# Minibinder design against a Hyphomicrobium META domain protein

The target was a META domain-containing protein from Hyphomicrobium.

Target sequence: MRAFEYAAVTTLMALALSGPSASAEEDIQIAGVTWLAEDIGGAGVVDNVASTLVIDAAGRASGSGGCNRFNGMAKIEDAKIAFGPLATSRKMCPPAVMDQERKFLQALERTSSFEIEGTFLRLLGEDGVALLRLVKSE

Starting binder sequence: QYYYYFLPNFGLDDLEDFLRDPEAYRDGLRDYFEENREDYDGFEDFEDFFDDVKRFFAENEDRFRDFYRRFFRDR

Here is the predicted structure of the unmutated complex.
Amino acid sequence: MRAFEYAAVTTLMALALSGPSASAEEDIQIAGVTWLAEDIGGAGVVDNVASTLVIDAAGRASGSGGCNRFNGMAKIEDAKIAFGPLATSRKMCPPAVMDQERKFLQALERTSSFEIEGTFLRLLGEDGVALLRLVKSE
Amino acid sequence: QYYYYFLPNFGLDDLEDFLRDPEAYRDGLRDYFEENREDYDGFEDFEDFFDDVKRFFAENEDRFRDFYRRFFRDR
């Protein structure tokens, strides 16, 4: 499946002698979208606990870890992304929610690059290990 | 004021200015807190928030310096 789609995209890119459509696909926008975590470190997420990330055009990162809101800075250059220290509110929630929040925020702080495929965002650590998989939230 | 949102233009000089004299930023941070109260309802009041902001920057000074060093070197 992926090899077939890759070949189709490659053929279209090669035939993109003609169109701006290929350029539109490369204008993947990580900013201005609410990203909802589907998987944190290969362990999924707790039901009804949303971990979210928004990055604005000015490089501000914000969202919810699951219990507390967070804010910080993000730097994006090509496919590289780095997060500065993340400030959070100080609410207490059940242990499972607090555990997800800790893992989510730690994964953000360990992120060094990203990949976008369709409505999915993967945040990757050093050596290319996927730390988070998120989906565009409507 | 823009450093309240961790804008890309907030640099090491701004961090050092805040750590040296956080009271100079009190009124601006109060306005920010009140404008964004919903995001910070885990704090009892502004003083609790302000103490936390001071602690956050002091405890993360080295991590901020690493972030800015990486940011600068990637330019």

All structures and binding effects here were model predictions, and experiments might show otherwise.

## Trial 1

Phe6, in the binder's N-terminal loop, was changed to Leu. It had made no steady contact with the target. The change appeared inconsequential for predicted binding, so the starting design remained the baseline. The binder settled a little differently and Leu6 grazed target Arg60, suggesting that the ring had contributed little.

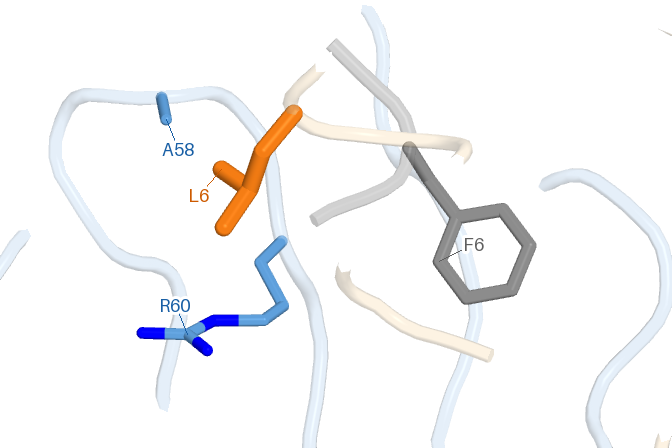
Phe6 to Leu near target Ala58 and Arg60, with the old side chain in gray, the new one in orange and target residues in blue. Dashes in these pictures mark polar contacts in a single prediction; the text follows the consensus of the predictions, so the two can differ.

## Trial 2

Asp74, late in the binder's third helix, was changed to Glu. It had sat near the like-charged target Glu77. In the model, this rendered the binder no more or less sticky, and the baseline stood. Glu74 made no steady contact, so any repulsion it relieved was probably minor.

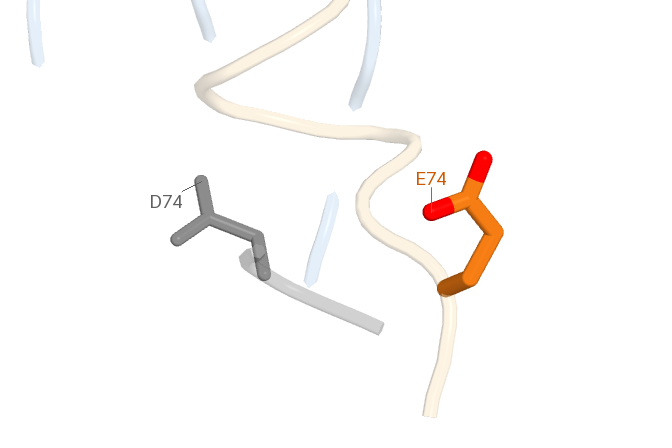
Asp74 to Glu, with no target residue close enough to be drawn.

## Trial 3

Asp39, in the binder's second helix, had brushed target Ser89 and was changed to Glu. This binder was predicted to bind about as strongly as the baseline and was not kept. In a shifted arrangement, Glu39 grazed target Arg69, while binder Asp48 formed a salt bridge with target Arg90 and binder Asp52 packed against that arginine. These additions brought no evident gain.

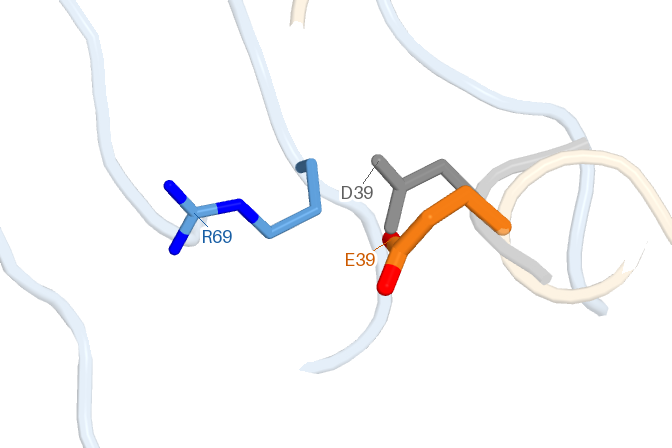
Asp39 to Glu, shown with target Arg69.

## Trial 4

Asp52, in the binder's third helix, had formed a salt bridge with target Arg90 and was changed to Glu. All told, the variant was computed to bind no differently, and Asp stayed. The binder moved, and the longer acid only brushed Arg90. This salt bridge therefore seemed dispensable at this stage.

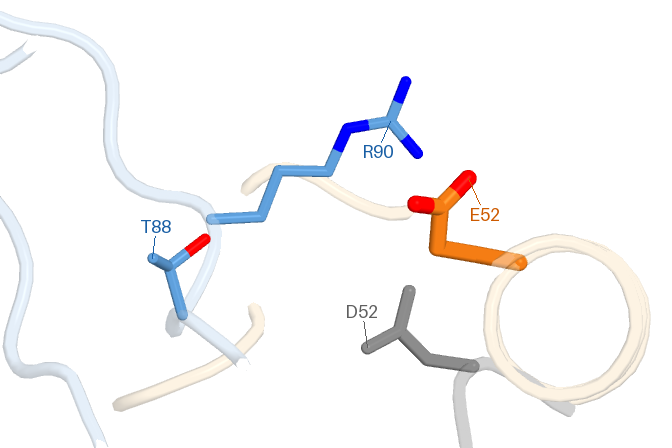
Asp52 to Glu, shown with target Thr88 and Arg90.

## Trial 5

Arg55, a third-helix binder residue with no steady target contact, was changed to Lys. With this change, the model suggested binding much as before, and the baseline held. Lys55 also stayed clear of the target, so exchanging one positive side chain for another probably left the interface alone.

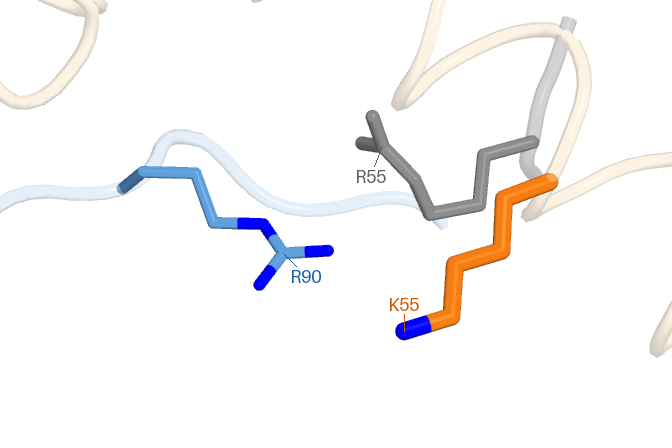
Arg55 to Lys, shown with target Arg90.

## Trial 6

Binder Asp74, the acid near target Glu77, was changed to Met. Once Met was in the sequence, predicted affinity was essentially unchanged, and it was not adopted. The binder shifted, Met74 packed against target Lys80, and binder Arg70 hydrogen-bonded to the backbone of target Thr111. With neither Glu nor Met making a difference, position 74 looked peripheral.

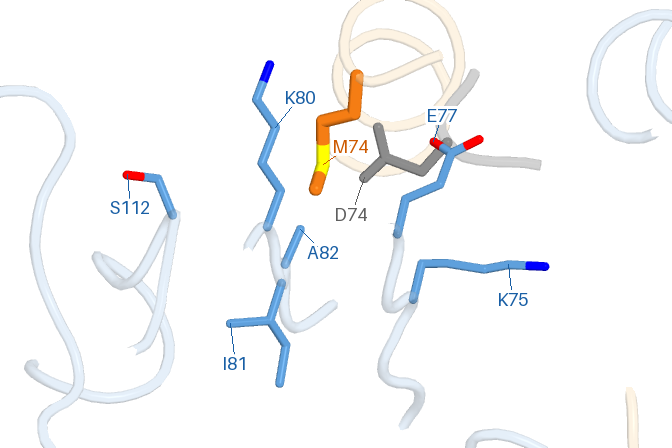
Asp74 to Met, shown with target residues including Lys75, Glu77 and Lys80.

## Trial 7

Leu7, in the binder's N-terminal loop, had lightly touched target Met73 and was changed to Tyr. The change appeared to have little bearing on modelled binding and was dropped. In a new placement, Tyr7 lay against target Ala58, Arg60 and Met73 and hydrogen-bonded to the Ala58 backbone, while binder Gln1 met target Asn71. The contacts did not explain the flat result.

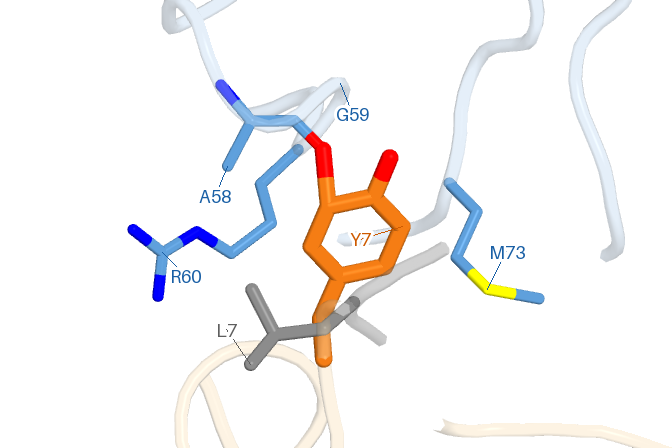
Leu7 to Tyr, shown with target Ala58, Gly59, Arg60 and Met73.

## Trial 8

The binder's Asp52 was changed to Arg, Phe67 to Ile, Arg70 to Lys and Arg75 to Tyr. In the third helix, Asp52 had paired with target Arg90, Phe67 had covered target Met73, Ala74, Lys75, Ala82, Phe83 and Gly84, and Arg70 had grazed target Ala82. Terminal Arg75 had no steady partner.

The set rendered the binder far less sticky in the prediction and was discarded. No reliable bound arrangement emerged. Losing the broad Phe67 ring and placing a positive charge near target Arg90 were plausible causes, though neither was tested alone.

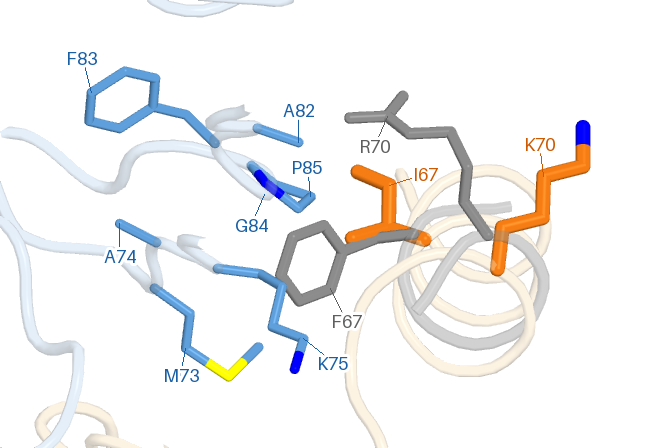
Phe67 to Ile and Arg70 to Lys, shown with target Met73 to Lys75 and Ala82 to Pro85.

## Trial 9

Phe64, in the binder's third helix, had rested on target Met73 and Pro85 and was changed to Leu. This binder was predicted to bind more strongly and became the baseline. Leu64 kept Pro85 but gave up Met73. As the binder repositioned, its Tyr4 reached target Met73 and its Tyr5 reached target Gly72 and Met73. The smaller hydrophobic side chain may have made room for the N-terminal loop on this strand.

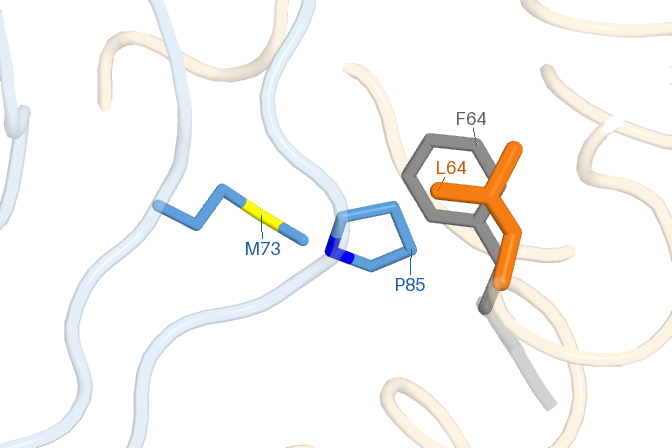
Phe64 to Leu, shown with target Met73 and Pro85.

## Trial 10

Gln1, at the binder's N terminus, had just touched target Ala58 and was changed to Thr. All told, the variant was computed to bind more weakly and was set aside.

Thr1 packed on target Phe70, Asn71, Ala87 and Thr88, with hydrogen bonds to Asn71. In the shifted complex, binder Tyr2 met target Ala87 and binder Tyr3 met target Asn71 and Gly72, but Tyr4 and Tyr5 lost the contacts gained in trial 9. In this sequence, the loop seemed to have traded one placement for a poorer one.

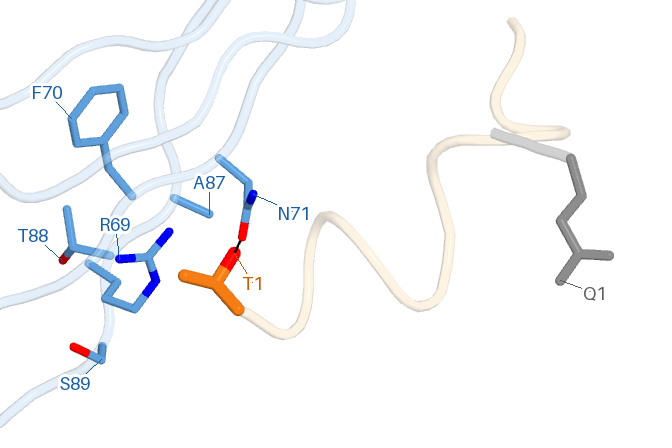
Gln1 to Thr, shown with target Arg69 to Asn71 and Ala87 to Ser89.

## Trial 11

The binder's Tyr32 was changed to His, Phe43 to His, Asp52 to Gln and Phe56 to Ile. Tyr32, in the second helix, had grazed target Asn71, and Phe43, in the following loop, had leaned on target Ser89. In the third helix, Asp52 had paired with target Arg90, and Phe56 had covered target Pro85, Leu86 and Ala87.

With these changes, the binder was expected to bind far less avidly, and the baseline stayed. The model could not place the variant with confidence. Reduced hydrophobic cover and the lost charge pair may both have mattered, but their effects could not be separated.

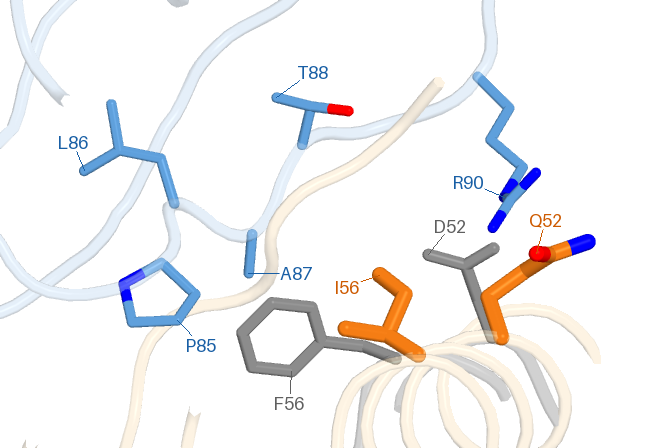
Phe56 to Ile and Asp52 to Gln, shown with target Pro85 to Thr88 and Arg90.

## Trial 12

The binder's Phe6 was changed to His, Phe56 to Asp, Phe67 to Leu and Tyr68 to Leu. Loop residue Phe6 had by now packed on target Ala87. In the third helix, Phe56 had covered target Pro85 to Ala87, Phe67 target Met73 and Ala82 to Gly84, and Tyr68 target Met73.

Once these were in the sequence, predicted affinity was lower, and they were not kept. His6 had no steady partner, Asp56 grazed target Arg90, and both leucines moved onto target Pro85, Leu67 also reaching target Glu109. Binder Phe71 took up target Met73 and Phe83, while binder Tyr5 lost Met73 and its hydrogen bond to Pro85. Removing so many large rings together probably let the helix slide.

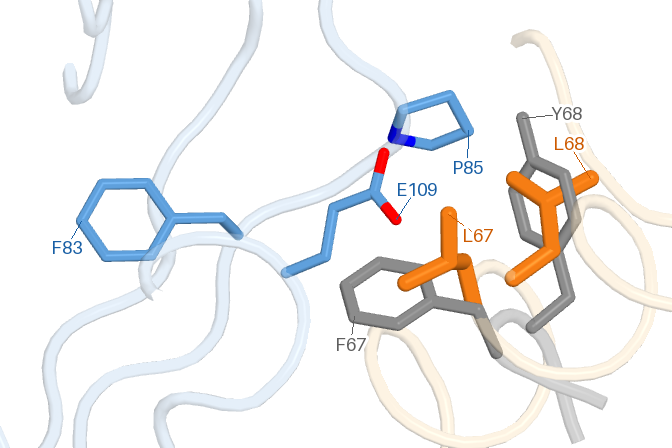
Phe67 to Leu and Tyr68 to Leu, shown with target Phe83, Pro85 and Glu109.

## Trial 13

The binder's Gln1 was changed to Thr, Tyr2 to Asp, Phe43 to Leu and Phe71 to Tyr. The N-terminal pair had touched target Ala58, Gln1 only lightly, and loop residue Phe43 had rested on target Ser89. Phe71, in the third helix, had packed on target Lys75 and Ala82 and made a backbone hydrogen bond with Lys75.

The combination appeared highly beneficial to predicted binding and became the baseline. Thr1 and Asp2 made no steady contact, Leu43 packed on target Arg90, and Tyr71 stayed on Lys75. New hydrogen bonds joined binder Tyr4 to target Asn71, binder Tyr32 to target Arg69, and the backbones of binder Asp39 and target Arg90. Binder Asp52 stopped packing on Arg90, and binder Arg55 moved away from that like charge.

A better fit around Arg90 may have helped, but no single change could be credited. Thr1 alone had lowered predicted binding, so it was either outweighed or behaved differently here.

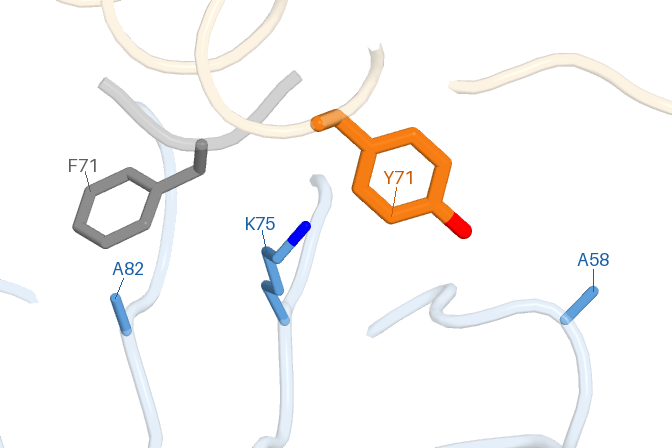
Phe71 to Tyr, shown with target Ala58, Lys75 and Ala82.

## Trial 14

The binder's Tyr4 was changed to Glu, Asn36 to Gly, Leu64 to Arg and Tyr71 to Glu. Loop residue Tyr4 had packed on target Arg60 and Met73 and hydrogen-bonded to target Asn71. Asn36, in the second helix, had brushed target Arg69, while third-helix Leu64 and Tyr71 had lain on target Pro85 and Lys75, respectively.

These changes rendered the modelled binder far less sticky and were rejected. No dependable complex was obtained. Charged groups likely suited the packing sites poorly, and Gly may have loosened the helix.

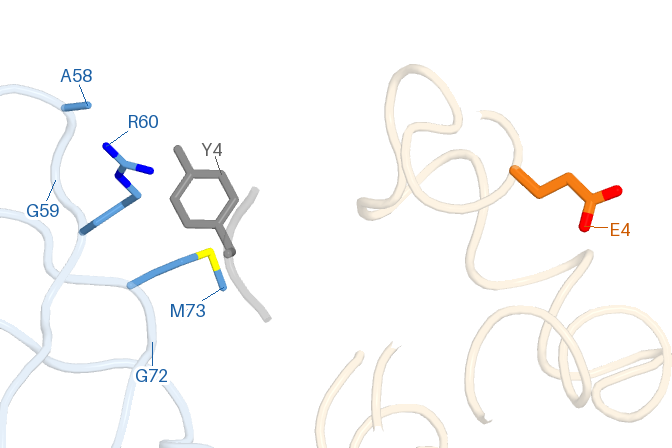
Tyr4 to Glu, shown with target Ala58 to Arg60, Gly72 and Met73.

## Trial 15

Tyr68, in the binder's third helix, had packed on target Met73 and was changed to Ile. This binder was predicted to bind more weakly than the baseline, so Tyr stayed. Ile68 still touched Met73, but binder Tyr5 lost that residue and binder Phe6 lost target Ala87. Binder Tyr4 exchanged its hydrogen bond to target Asn71 for simple packing. The Tyr68 ring may thus have helped hold the N-terminal loop in place.

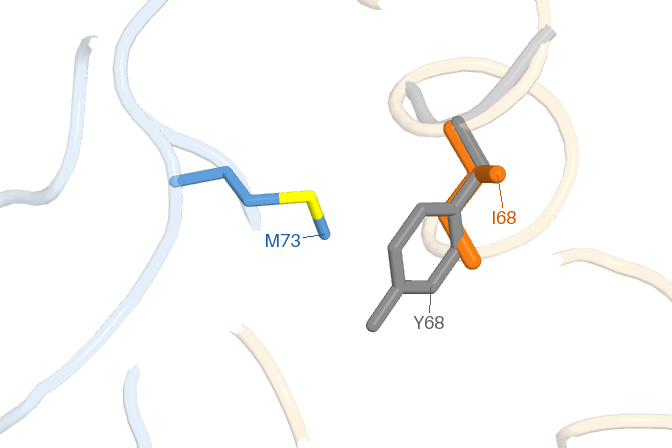
Tyr68 to Ile, shown with target Met73.

## Trial 16

Phe72, a third-helix binder residue without steady target contact, was changed to Tyr. All told, the variant was computed to bind more strongly, and it became the baseline. Tyr72 made no steady contact either, and binder Tyr71 came off target Lys75. The contacts did not account for the gain, though the added hydroxyl may have acted within the binder.

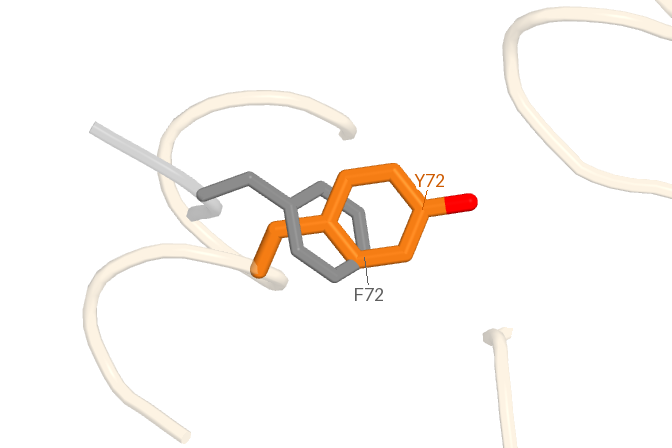
Phe72 to Tyr, with no target residue near enough to be drawn.

## Trial 17

The binder's Glu38 was changed to Gly, Leu64 to Glu, Asp66 to Asn and Tyr68 to Lys. Glu38, in the second helix, had grazed target Lys91. In the third, Leu64 had packed on target Pro85 and Tyr68 on target Met73, while Asp66 had no steady partner.

With these changes, the binder was expected to bind much less avidly, and they were dropped. Gly38 still grazed Lys91 and Glu64 still met Pro85, but Asn66 and Lys68 made no steady contact. The binder shifted, and its Tyr5 lost target Gly72, Met73 and Pro85. Charges facing this nonpolar patch were a likely cause, though not an isolated one.

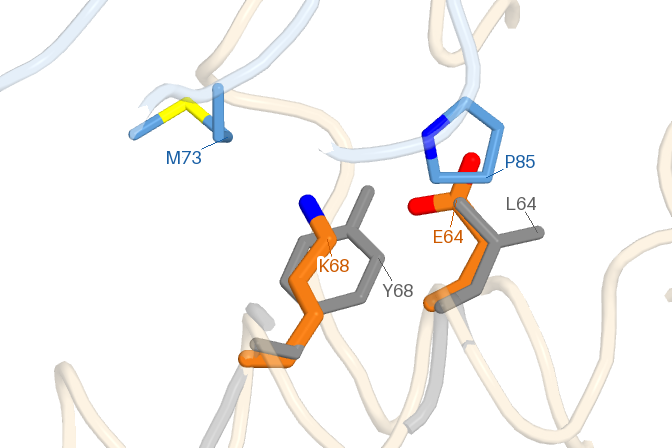
Leu64 to Glu and Tyr68 to Lys, shown with target Met73 and Pro85.

## Trial 18

Arg63, in the binder's third helix, was changed to Val. It had packed on target Pro85, hydrogen-bonded to the backbone of target Phe83 and formed a salt bridge with target Glu109. Once Val was in the sequence, predicted affinity was lower, and Arg was retained. Val63 kept only Pro85, although binder Tyr71 returned to target Lys75. Losing the polar links, which a short nonpolar side chain could not make, probably explained the drop.

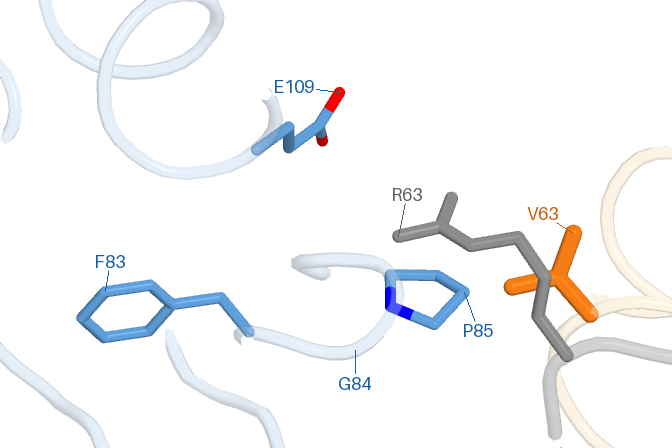
Arg63 to Val, shown with target Phe83, Gly84, Pro85 and Glu109.

## Final design

The best design came from trial 16 and carried Gln1 to Thr, Tyr2 to Asp, Phe43 to Leu, Phe64 to Leu, Phe71 to Tyr and Phe72 to Tyr. It was predicted to bind far better than the starting design, with a confidently modelled interface.

Final binder sequence: TDYYYFLPNFGLDDLEDFLRDPEAYRDGLRDYFEENREDYDGLEDFEDFFDDVKRFFAENEDRLRDFYRRYYRDR

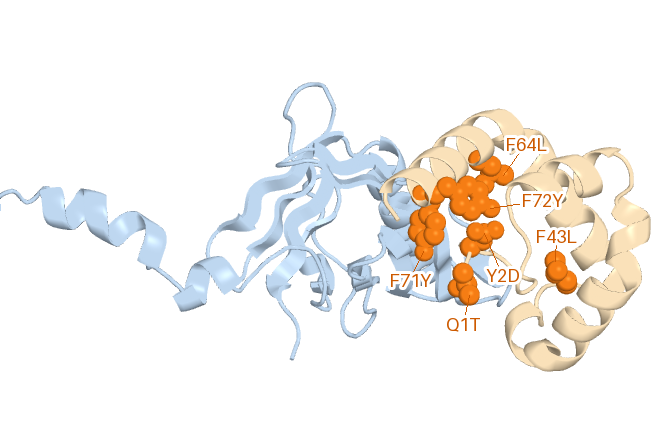
The whole final complex, with the target in pale blue, the binder in pale orange and side chains that differ from the start as orange spheres.

## What the predictions favored

The predictions favored hydrophobic cover over target Met73 and the stretch from Ala82 to Ala87. Binder Phe56, Leu64, Phe67 and Tyr68 supplied much of it, helped by Asn60 and Tyr71. Single changes supported Leu over Phe at 64 and Tyr over Ile at 68, whereas the case for rings at 56 and 67 rested on contacts and combined changes. Binder Tyr3 and Tyr5 added packing along target Gly72 and Met73, with hydrogen bonds to target Asn71, Gly72 and Pro85.

At the edges, the model preferred a long, positive Arg at binder position 63, reaching target Glu109 and the Phe83 backbone. Target Arg90 was held by the backbones of binder Asp39 and Gly42, packing from Tyr40 and Leu43, and a salt bridge from Asp52, which had seemed dispensable early on. Tyr was favored at binder position 72 for unclear reasons.

The predictions argued against stripping several interface rings at once, putting charges at binder positions 56, 64 or 68 (each seen only in combination), and gaining contacts at the cost of dislodging Tyr5.